Client: Which surface of the target does this binder cover?

Consultant: It covers a sheet face, an exposed strand edge and nearby loops of a UPAR/Ly6 domain-containing protein from Cyprinidae. The 66-residue minibinder lays two helices against the target and pairs a strand with that edge.

Client: The target sequence is: MDLQISVFLLFVLFTAGNSLSCYECSRGSGPMDVSCSDQEVNTCPTGFSKCMSATVVHQVGGITTMSRGKGCFANCHSGSQNVGFLRNVIECCDTDRCNTQYAPDPRTMVPNGKKCYYCDEKSCSNIMSCSGSEDGCITARPRNLKEKEDSKNSRGQPRVVKGCISKEICDSMVSSAEVISCCSGNLCNGAQSITQSFLFLCCSLLSFTLLH

The starting binder is: MEPDYIAEAVTDFLLNSRAIYDAGIKDKELLAQLKSDASAKFWKKLALDPNGKPGKYSYEIEVEIN

Predicted starting complex, target first:
């Protein structure tokens, strides 16, 4: 009785140790000639328990670049983001070969009634409509004070990124809260949040310099 | 505590892409190459596990000229 159960449990554990399999885009000699309409199945390395499909649209300088990918991922959170010049959709699943479909083109996603600020080269006061599951707003900043000053564009605007994001993706970024902030209300990523942080920092720096 | 390569990948992609946007590059071939390089960095970092081990992934890039 116990030996048969133990052998069965070993058998189940041995077979249950099989890795996830996911689709990848097929390629002959590298990514330059590969189409995601041609797919192959690969066994994921140990610890990679998610299949992913993602589509990225990068619109800069009158040129649109679209990147579509699939594979095995250790961490994966479904959702999308839109910051104007860059948009993406990530679709995750955790069963064998579940990533057959391409992630949709984010430009085809339907507005959901939420609004966020976004930045262009002139200002961060522009308003965009969020789409699909994008239920929050994001702000991304350079990592330190010197980098913030050095990262201004040719018009003196800070290289801050703002837009729409799915909160599931944003929640996965908890360890980067100093450079990434997310919020839930309409237009919640506005200048007031940045101004309050800036005022606090300025007051702290002034107090430090006055005391030293 | 644990490396959060998703957050690093997304943050770096956002900020690097903003830098490309601000550069005002007019050479369309160079611009496409810089955007492809930014995408390649994004995919590579996104695919790391907490120990820095790469997953298996592939992607394609398509350029639309208007």
């Amino acid at each position: 009785m116990d030996l048969q159960i133990s052998v069965f449990l070993l058998f189940v554990l041995f077979t249950a140790g099989n890795s996830l399999s996911c689709y990848e885009c097929s390629r002959g000699s590298g990514p330059m000639d590969v189409s995601c309409s041609d797919q192959e199945v690969n066994t994921c390395p140990t610890g990679f328990s998610k299949c992913m499909s993602a589509t990225v649209v990068h619109q800069v300088g009158g040129i649109t670049t679209m990147s579509r990918g699939k594979g095995c991922f250790a961490n994966c959170h479904s959702g999308s983001q839109n910051v104007g010049f860059l948009r993406n959709v990530i679709e995750c699943c955790d069963t064998d070969r579940c990533n057959t479909q391409y992630a949709p083109d984010p430009r085809t996603m339907v507005p959901n009634g939420k609004k966020c600020y976004y930045c262009d080269e002139k200002s961060c006061s522009n308003i965009m409509s969020c789409s699909g599951s994008e239920d929050g707003c994001i702000t991304a900043r350079p990592r330190n004070l010197k980098e913030k000053e050095d990262s201004k564009n040719s018009r003196g605007q800070p290289r801050v990124v703002k837009g729409c994001i799915s909160k599931e993706i944003c929640d996965s970024m908890v360890s980067s809260a100093e450079v990434i902030s997310c919020c839930s209300g309409n237009l919640c990523n506005g200048a007031q949040s940045i101004t309050q942080s800036f005022l606090f920092l300025c007051c702290s720096l002034l107090s430090f310099t006055l005391l030293h | 505590m644990e490396p959060d390569y998703i957050a690093e990948a997304v943050t770096d992609f956002l900020l690097n892409s903003r830098a490309i946007y601000d550069a005002g590059i007019k050479d369309k071939e160079l611009l496409a190459q810089l955007k492809s390089d930014a995408s390649a960095k994004f995919w590579k970092k996104l695919a790391l596990d907490p120990n820095g081990k790469p997953g298996k992934y592939s992607y394609e890039i398509e350029v639309e000229i208007n």

What is the evidence?

Consultant: Every structure and binding outcome here is computed, with none measured. Each design is compared with the working design, the best so far.

Client: The binder's strand residue Y59 only grazes target S67, R68 and G69. Might Y59F be expected to bind more poorly?

Consultant: No; binding should be similar. F59 grazes the same residues plus target M32 and V34, so the hydroxyl seems dispensable. The start remains the working design.

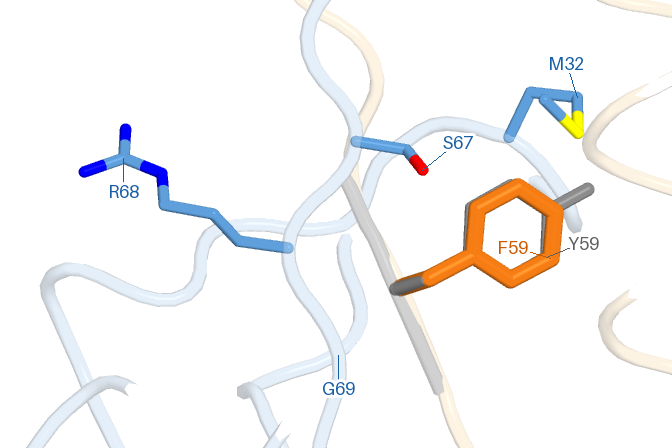
Y59F beside target M32, S67, R68 and G69, with the old side chain gray, the new one orange and target residues blue. Dashes in these pictures mark polar contacts in a single prediction; some don't hold up in repeat predictions, and the text doesn't count them.

Client: K35, in the binder's second helix, lies against target H58 and V60, hydrogen-bonding to their backbones, the I63 backbone and T65. Is the binder improved by K35L?

Consultant: It appears so, with a large predicted gain. L35 nestles among target H58, V60, I63 and T65. This fairly nonpolar patch probably suits leucine better than a charge, which is costly to bury even with hydrogen bonds. K35L enters the working design.

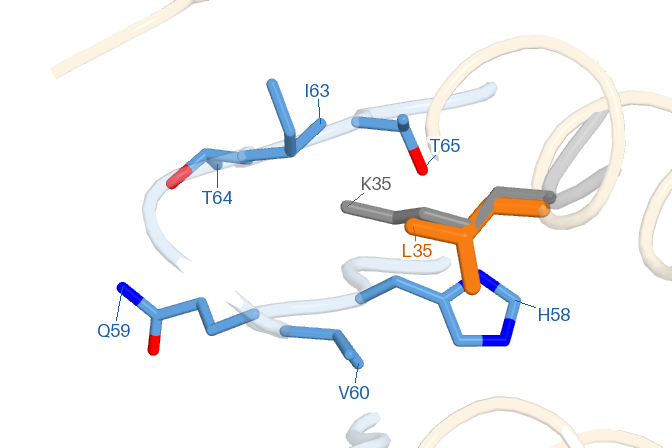
K35L among target H58, V60, I63 and T65.

Client: In the binder's first helix, R18 contacts target F85, R159 and V161 and hydrogen-bonds to the D120 and V160 backbones. Binder A19 skims target R159. Is binding lower or higher after R18E/A19L?

Consultant: Neither; it is predicted to be essentially the same. E18 forms a salt bridge with target R159, which L19 also contacts. The backbone bonds and the salt bridges of binder D12 and D22 disappear, perhaps cancelling the gains. Neither edit is kept.

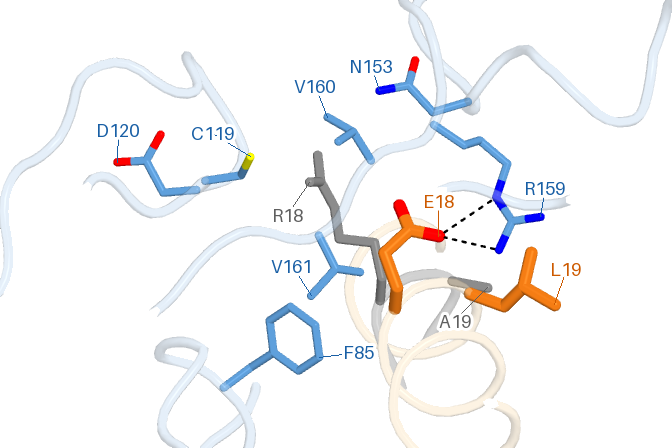
R18E/A19L near target F85, D120, R159 and V161.

Client: In the same helix, I6 touches target N75 and C76, and F13 touches target V56, H58 and L86. True or false: I6F/F13L would outperform the working design.

Consultant: True, according to the prediction. F6 additionally reaches target H77 and I90, while L13 keeps V56 and L86 but loses H58. The larger ring at position 6 may fill spare room, though the two effects cannot be separated. Both edits carry forward.

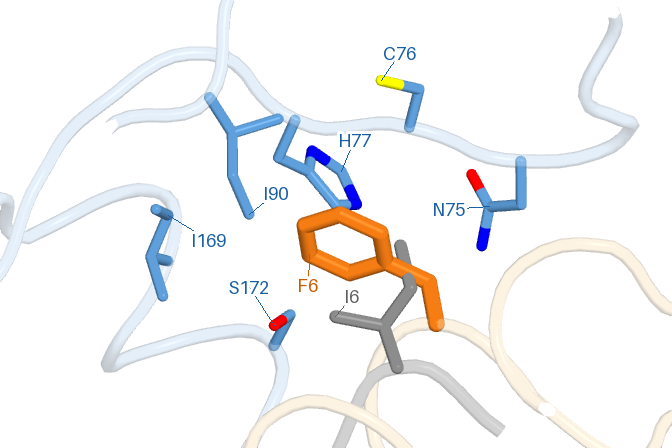
I6F beside target N75, C76, H77 and I90.

Client: Binder A7, in the first helix, brushes target S172 and M173, while A38, in the second, has no lasting contact. Does A7G/A38K improve affinity?

Consultant: No, predicted affinity is steady. G7 stays at the fringe and K38 finds no stable partner, which may explain why. The working design stands.

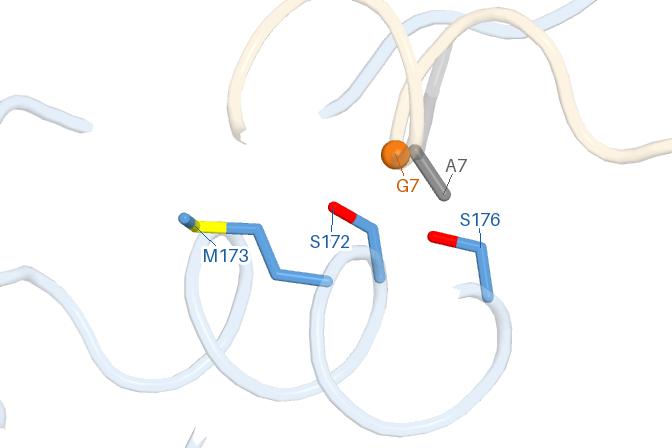
A7G near target S172, M173 and S176.

Client: Binder A47, in the second helix, rests on target F73, and strand residue E64 pairs with the backbone of target T64. Might A47W/E64Q bind more poorly?

Consultant: Yes, poorer binding is expected. Q64 keeps the pairing, but W47 makes no stable contact, and binder W43 and Y57 also lose target F73. Tryptophan may be too bulky for that cluster, although neither edit appears alone. Both are dropped.

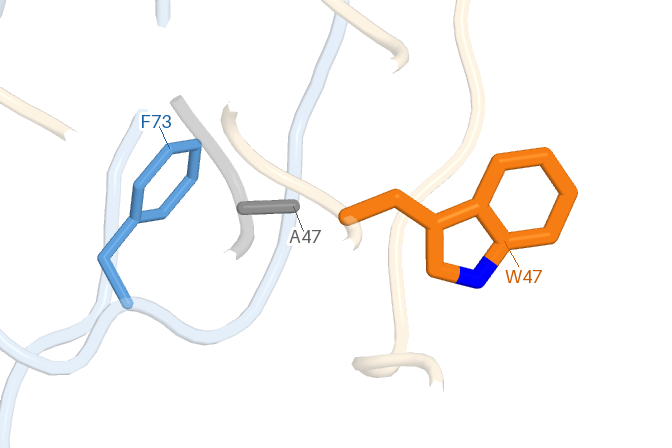
A47W beside target F73.

Client: Next to E64 and its backbone pairing, binder I65 leans on target I63. Is the binder improved by E64V/I65L?

Consultant: It appears not; predicted binding holds level. V64 still pairs with target T64, and L65 still meets I63. Backbone bonds need no particular side chain, which probably explains the tolerance at 64. Neither edit stays.

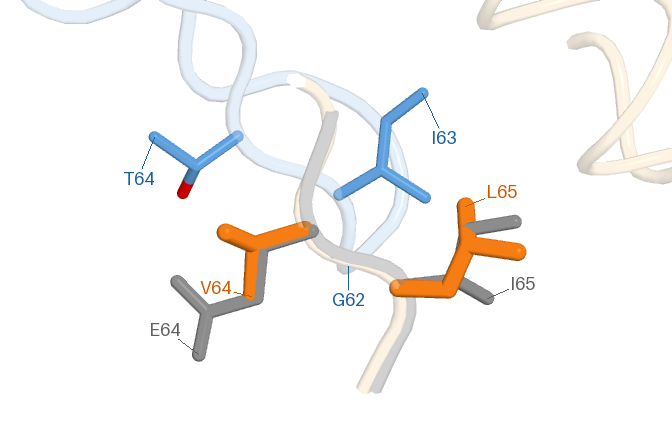
E64V/I65L along target G62, I63 and T64.

Client: Binder A7 has only that faint contact with target S172 and M173. Is binding lower or higher after A7G alone?

Consultant: Neither; the prediction is about the same. G7 remains marginal, so the methyl group seems to contribute little. The working design keeps alanine.

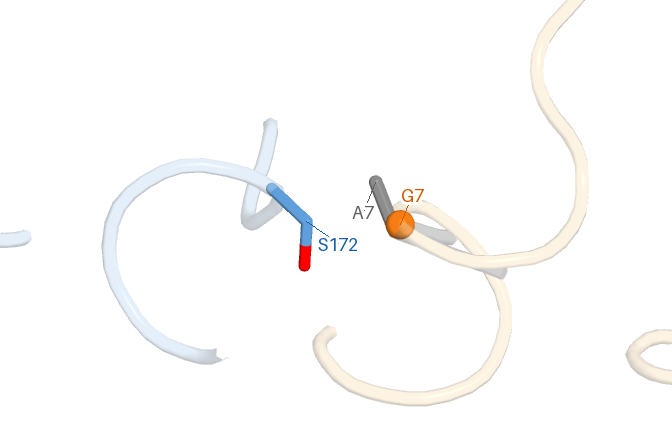
A7G beside target S172.

Client: Binder S58, in the strand, touches target C25, hydrogen-bonds to its backbone and pairs with K70. True or false: S58M would outperform the working design.

Consultant: False, the two are predicted to tie. M58 lies against target C25, R27 and V34 but gives up the bonds to C25 and K70. Added packing may just offset that loss. Serine stays.

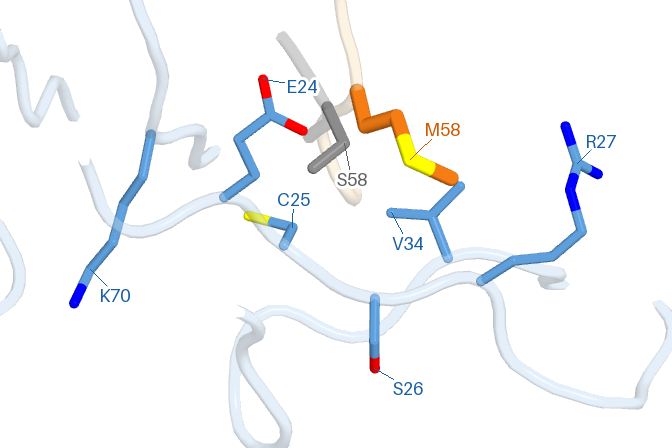
S58M among target C25, R27, V34 and K70.

Client: Binder T11, in the first helix, skims target R143, M173 and I180, and terminal N66 pairs with the backbone of target G62. Can you tell me whether T11F/N66Y improves affinity?

Consultant: Computed affinity is steady. F11 contacts target A140, R143, V179 and I180, and Y66 keeps the pairing. Binder L13 loses target V56 and binder L14 loses L86, so the ring may merely redistribute packing. Neither edit is adopted.

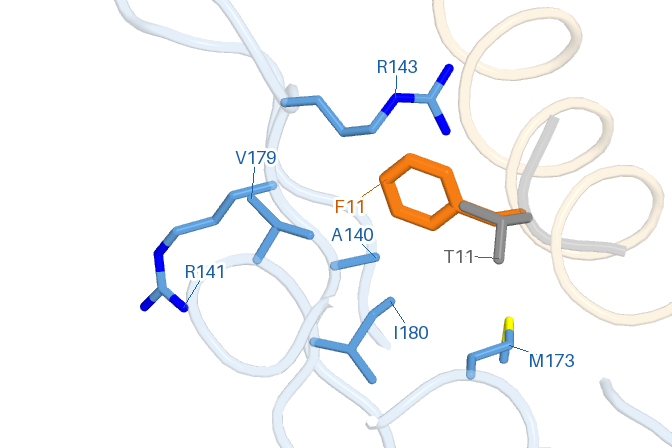
T11F near target A140, R143, V179 and I180.

Client: Binder L14, in the first helix, sits against target V83, L86 and V161. Might L14D bind more poorly?

Consultant: No; modelled binding is similar. D14 keeps target V161 and hydrogen-bonds to Q81. That bond may compensate, though the contacts don't fully explain why so greasy a patch tolerates a charge. Leucine remains.

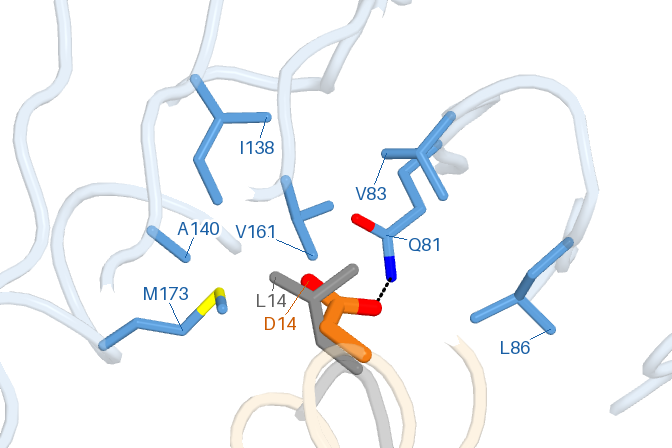
L14D among target Q81, V83, L86 and V161.

Client: Binder R18 contacts target F85, R159 and V161 and bonds to the V160 backbone. L46, in the binder's second helix, touches target M52 and F73. Is the binder improved by R18K/L46A?

Consultant: It appears so; predicted binding is better. K18 keeps target F85 and V161 and bonds to the P158 backbone. A46 only grazes target F73 and N75, while binder F6 now reaches M52. Alanine may make room for that ring, but the credit belongs to the pair. Both join the working design.

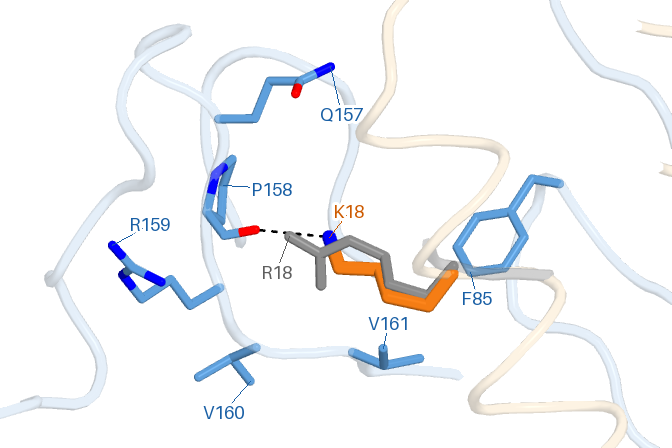
R18K near target F85, P158, R159 and V161.

Client: In the binder's first helix, T11 now rests on target M173, and L15 on target E178. Is binding lower or higher after T11F/L15N?

Consultant: Neither, in the prediction. F11 adds target V179 and I180, while N15 has no lasting contact. Gain and loss may balance, or both positions may matter little. The working design is unchanged.

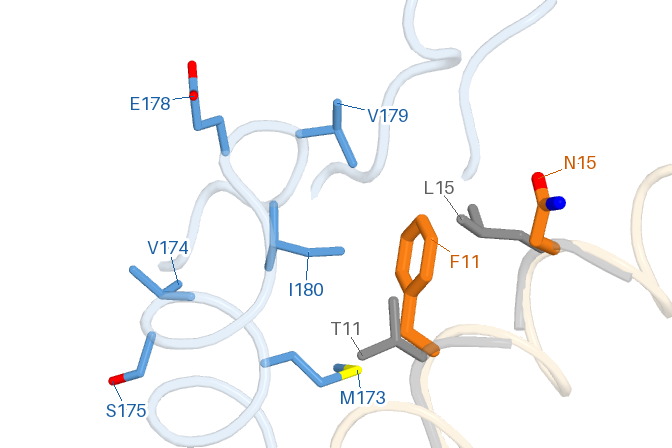
T11F/L15N near target M173, E178, V179 and I180.

Client: Binder S58 still bonds to the backbones of target C25 and K70. True or false: S58T would outperform the working design.

Consultant: False, a tie is expected. T58 preserves those interactions, probably because threonine also carries a hydroxyl and suits strands. The edit is not kept.

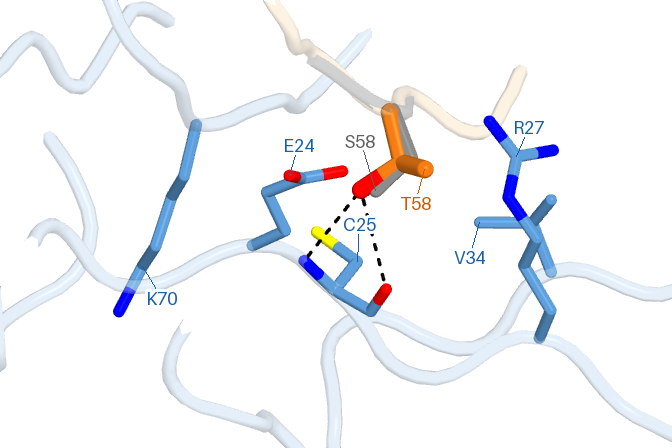
S58T beside target C25 and K70.

Client: Binder K28, in the second helix, touches target I63. Strand residue E60 touches target S35 and C36, bonds to the C36 backbone and pairs with R68. Does K28N/E60F improve affinity?

Consultant: No, predicted affinity is steady. N28 still meets target I63. F60 keeps the pairing and adds packing against target V34, R68 and Y102 but loses the C36 bond, apparently an even trade. Neither edit carries forward.

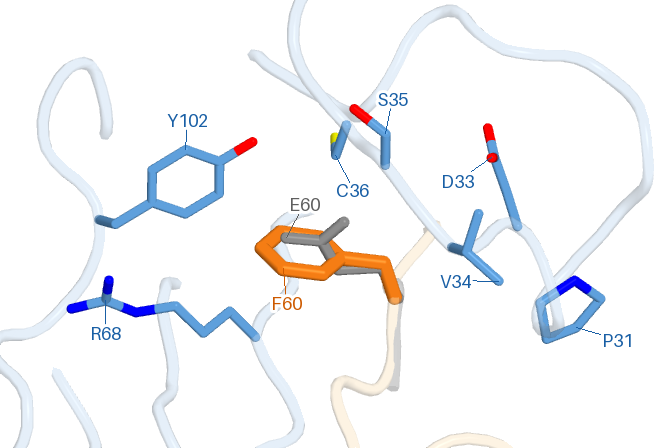
E60F among target V34, S35, C36, R68 and Y102.

Client: Which design ranks highest overall?

Consultant: I6F/F13L/R18K/K35L/L46A, predicted to bind far better than the start, with a confidently modelled interface. Its sequence is: MEPDYFAEAVTDLLLNSKAIYDAGIKDKELLAQLLSDASAKFWKKAALDPNGKPGKYSYEIEVEIN

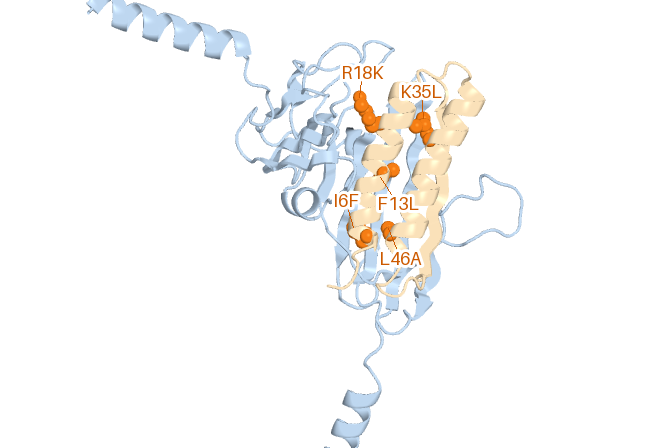
The whole final complex, with the target pale blue, the binder pale orange and side chains that differ from the start as orange spheres.

Client: What does this target want from a binder?

Consultant: Most clearly, the predictions favor leucine over lysine at binder position 35, against target H58, V60, I63 and T65. They also favor two pairs in the binder: aromatic F6 with aliphatic L13, and K18 with small A46.

The binder's strand pairs along target T64 to C72 through its backbone and tolerates varied side chains. Binder Y21, F42 and W43 supply aromatic packing in the models, though no edit tests them.

The predictions suggest keeping position 47 small to avoid disturbing the cluster around target F73, with the caveat that this evidence comes from a paired edit. They show no reward for extra contact alone, since designs with larger side chains at binder positions 11, 58 or 60 only tie.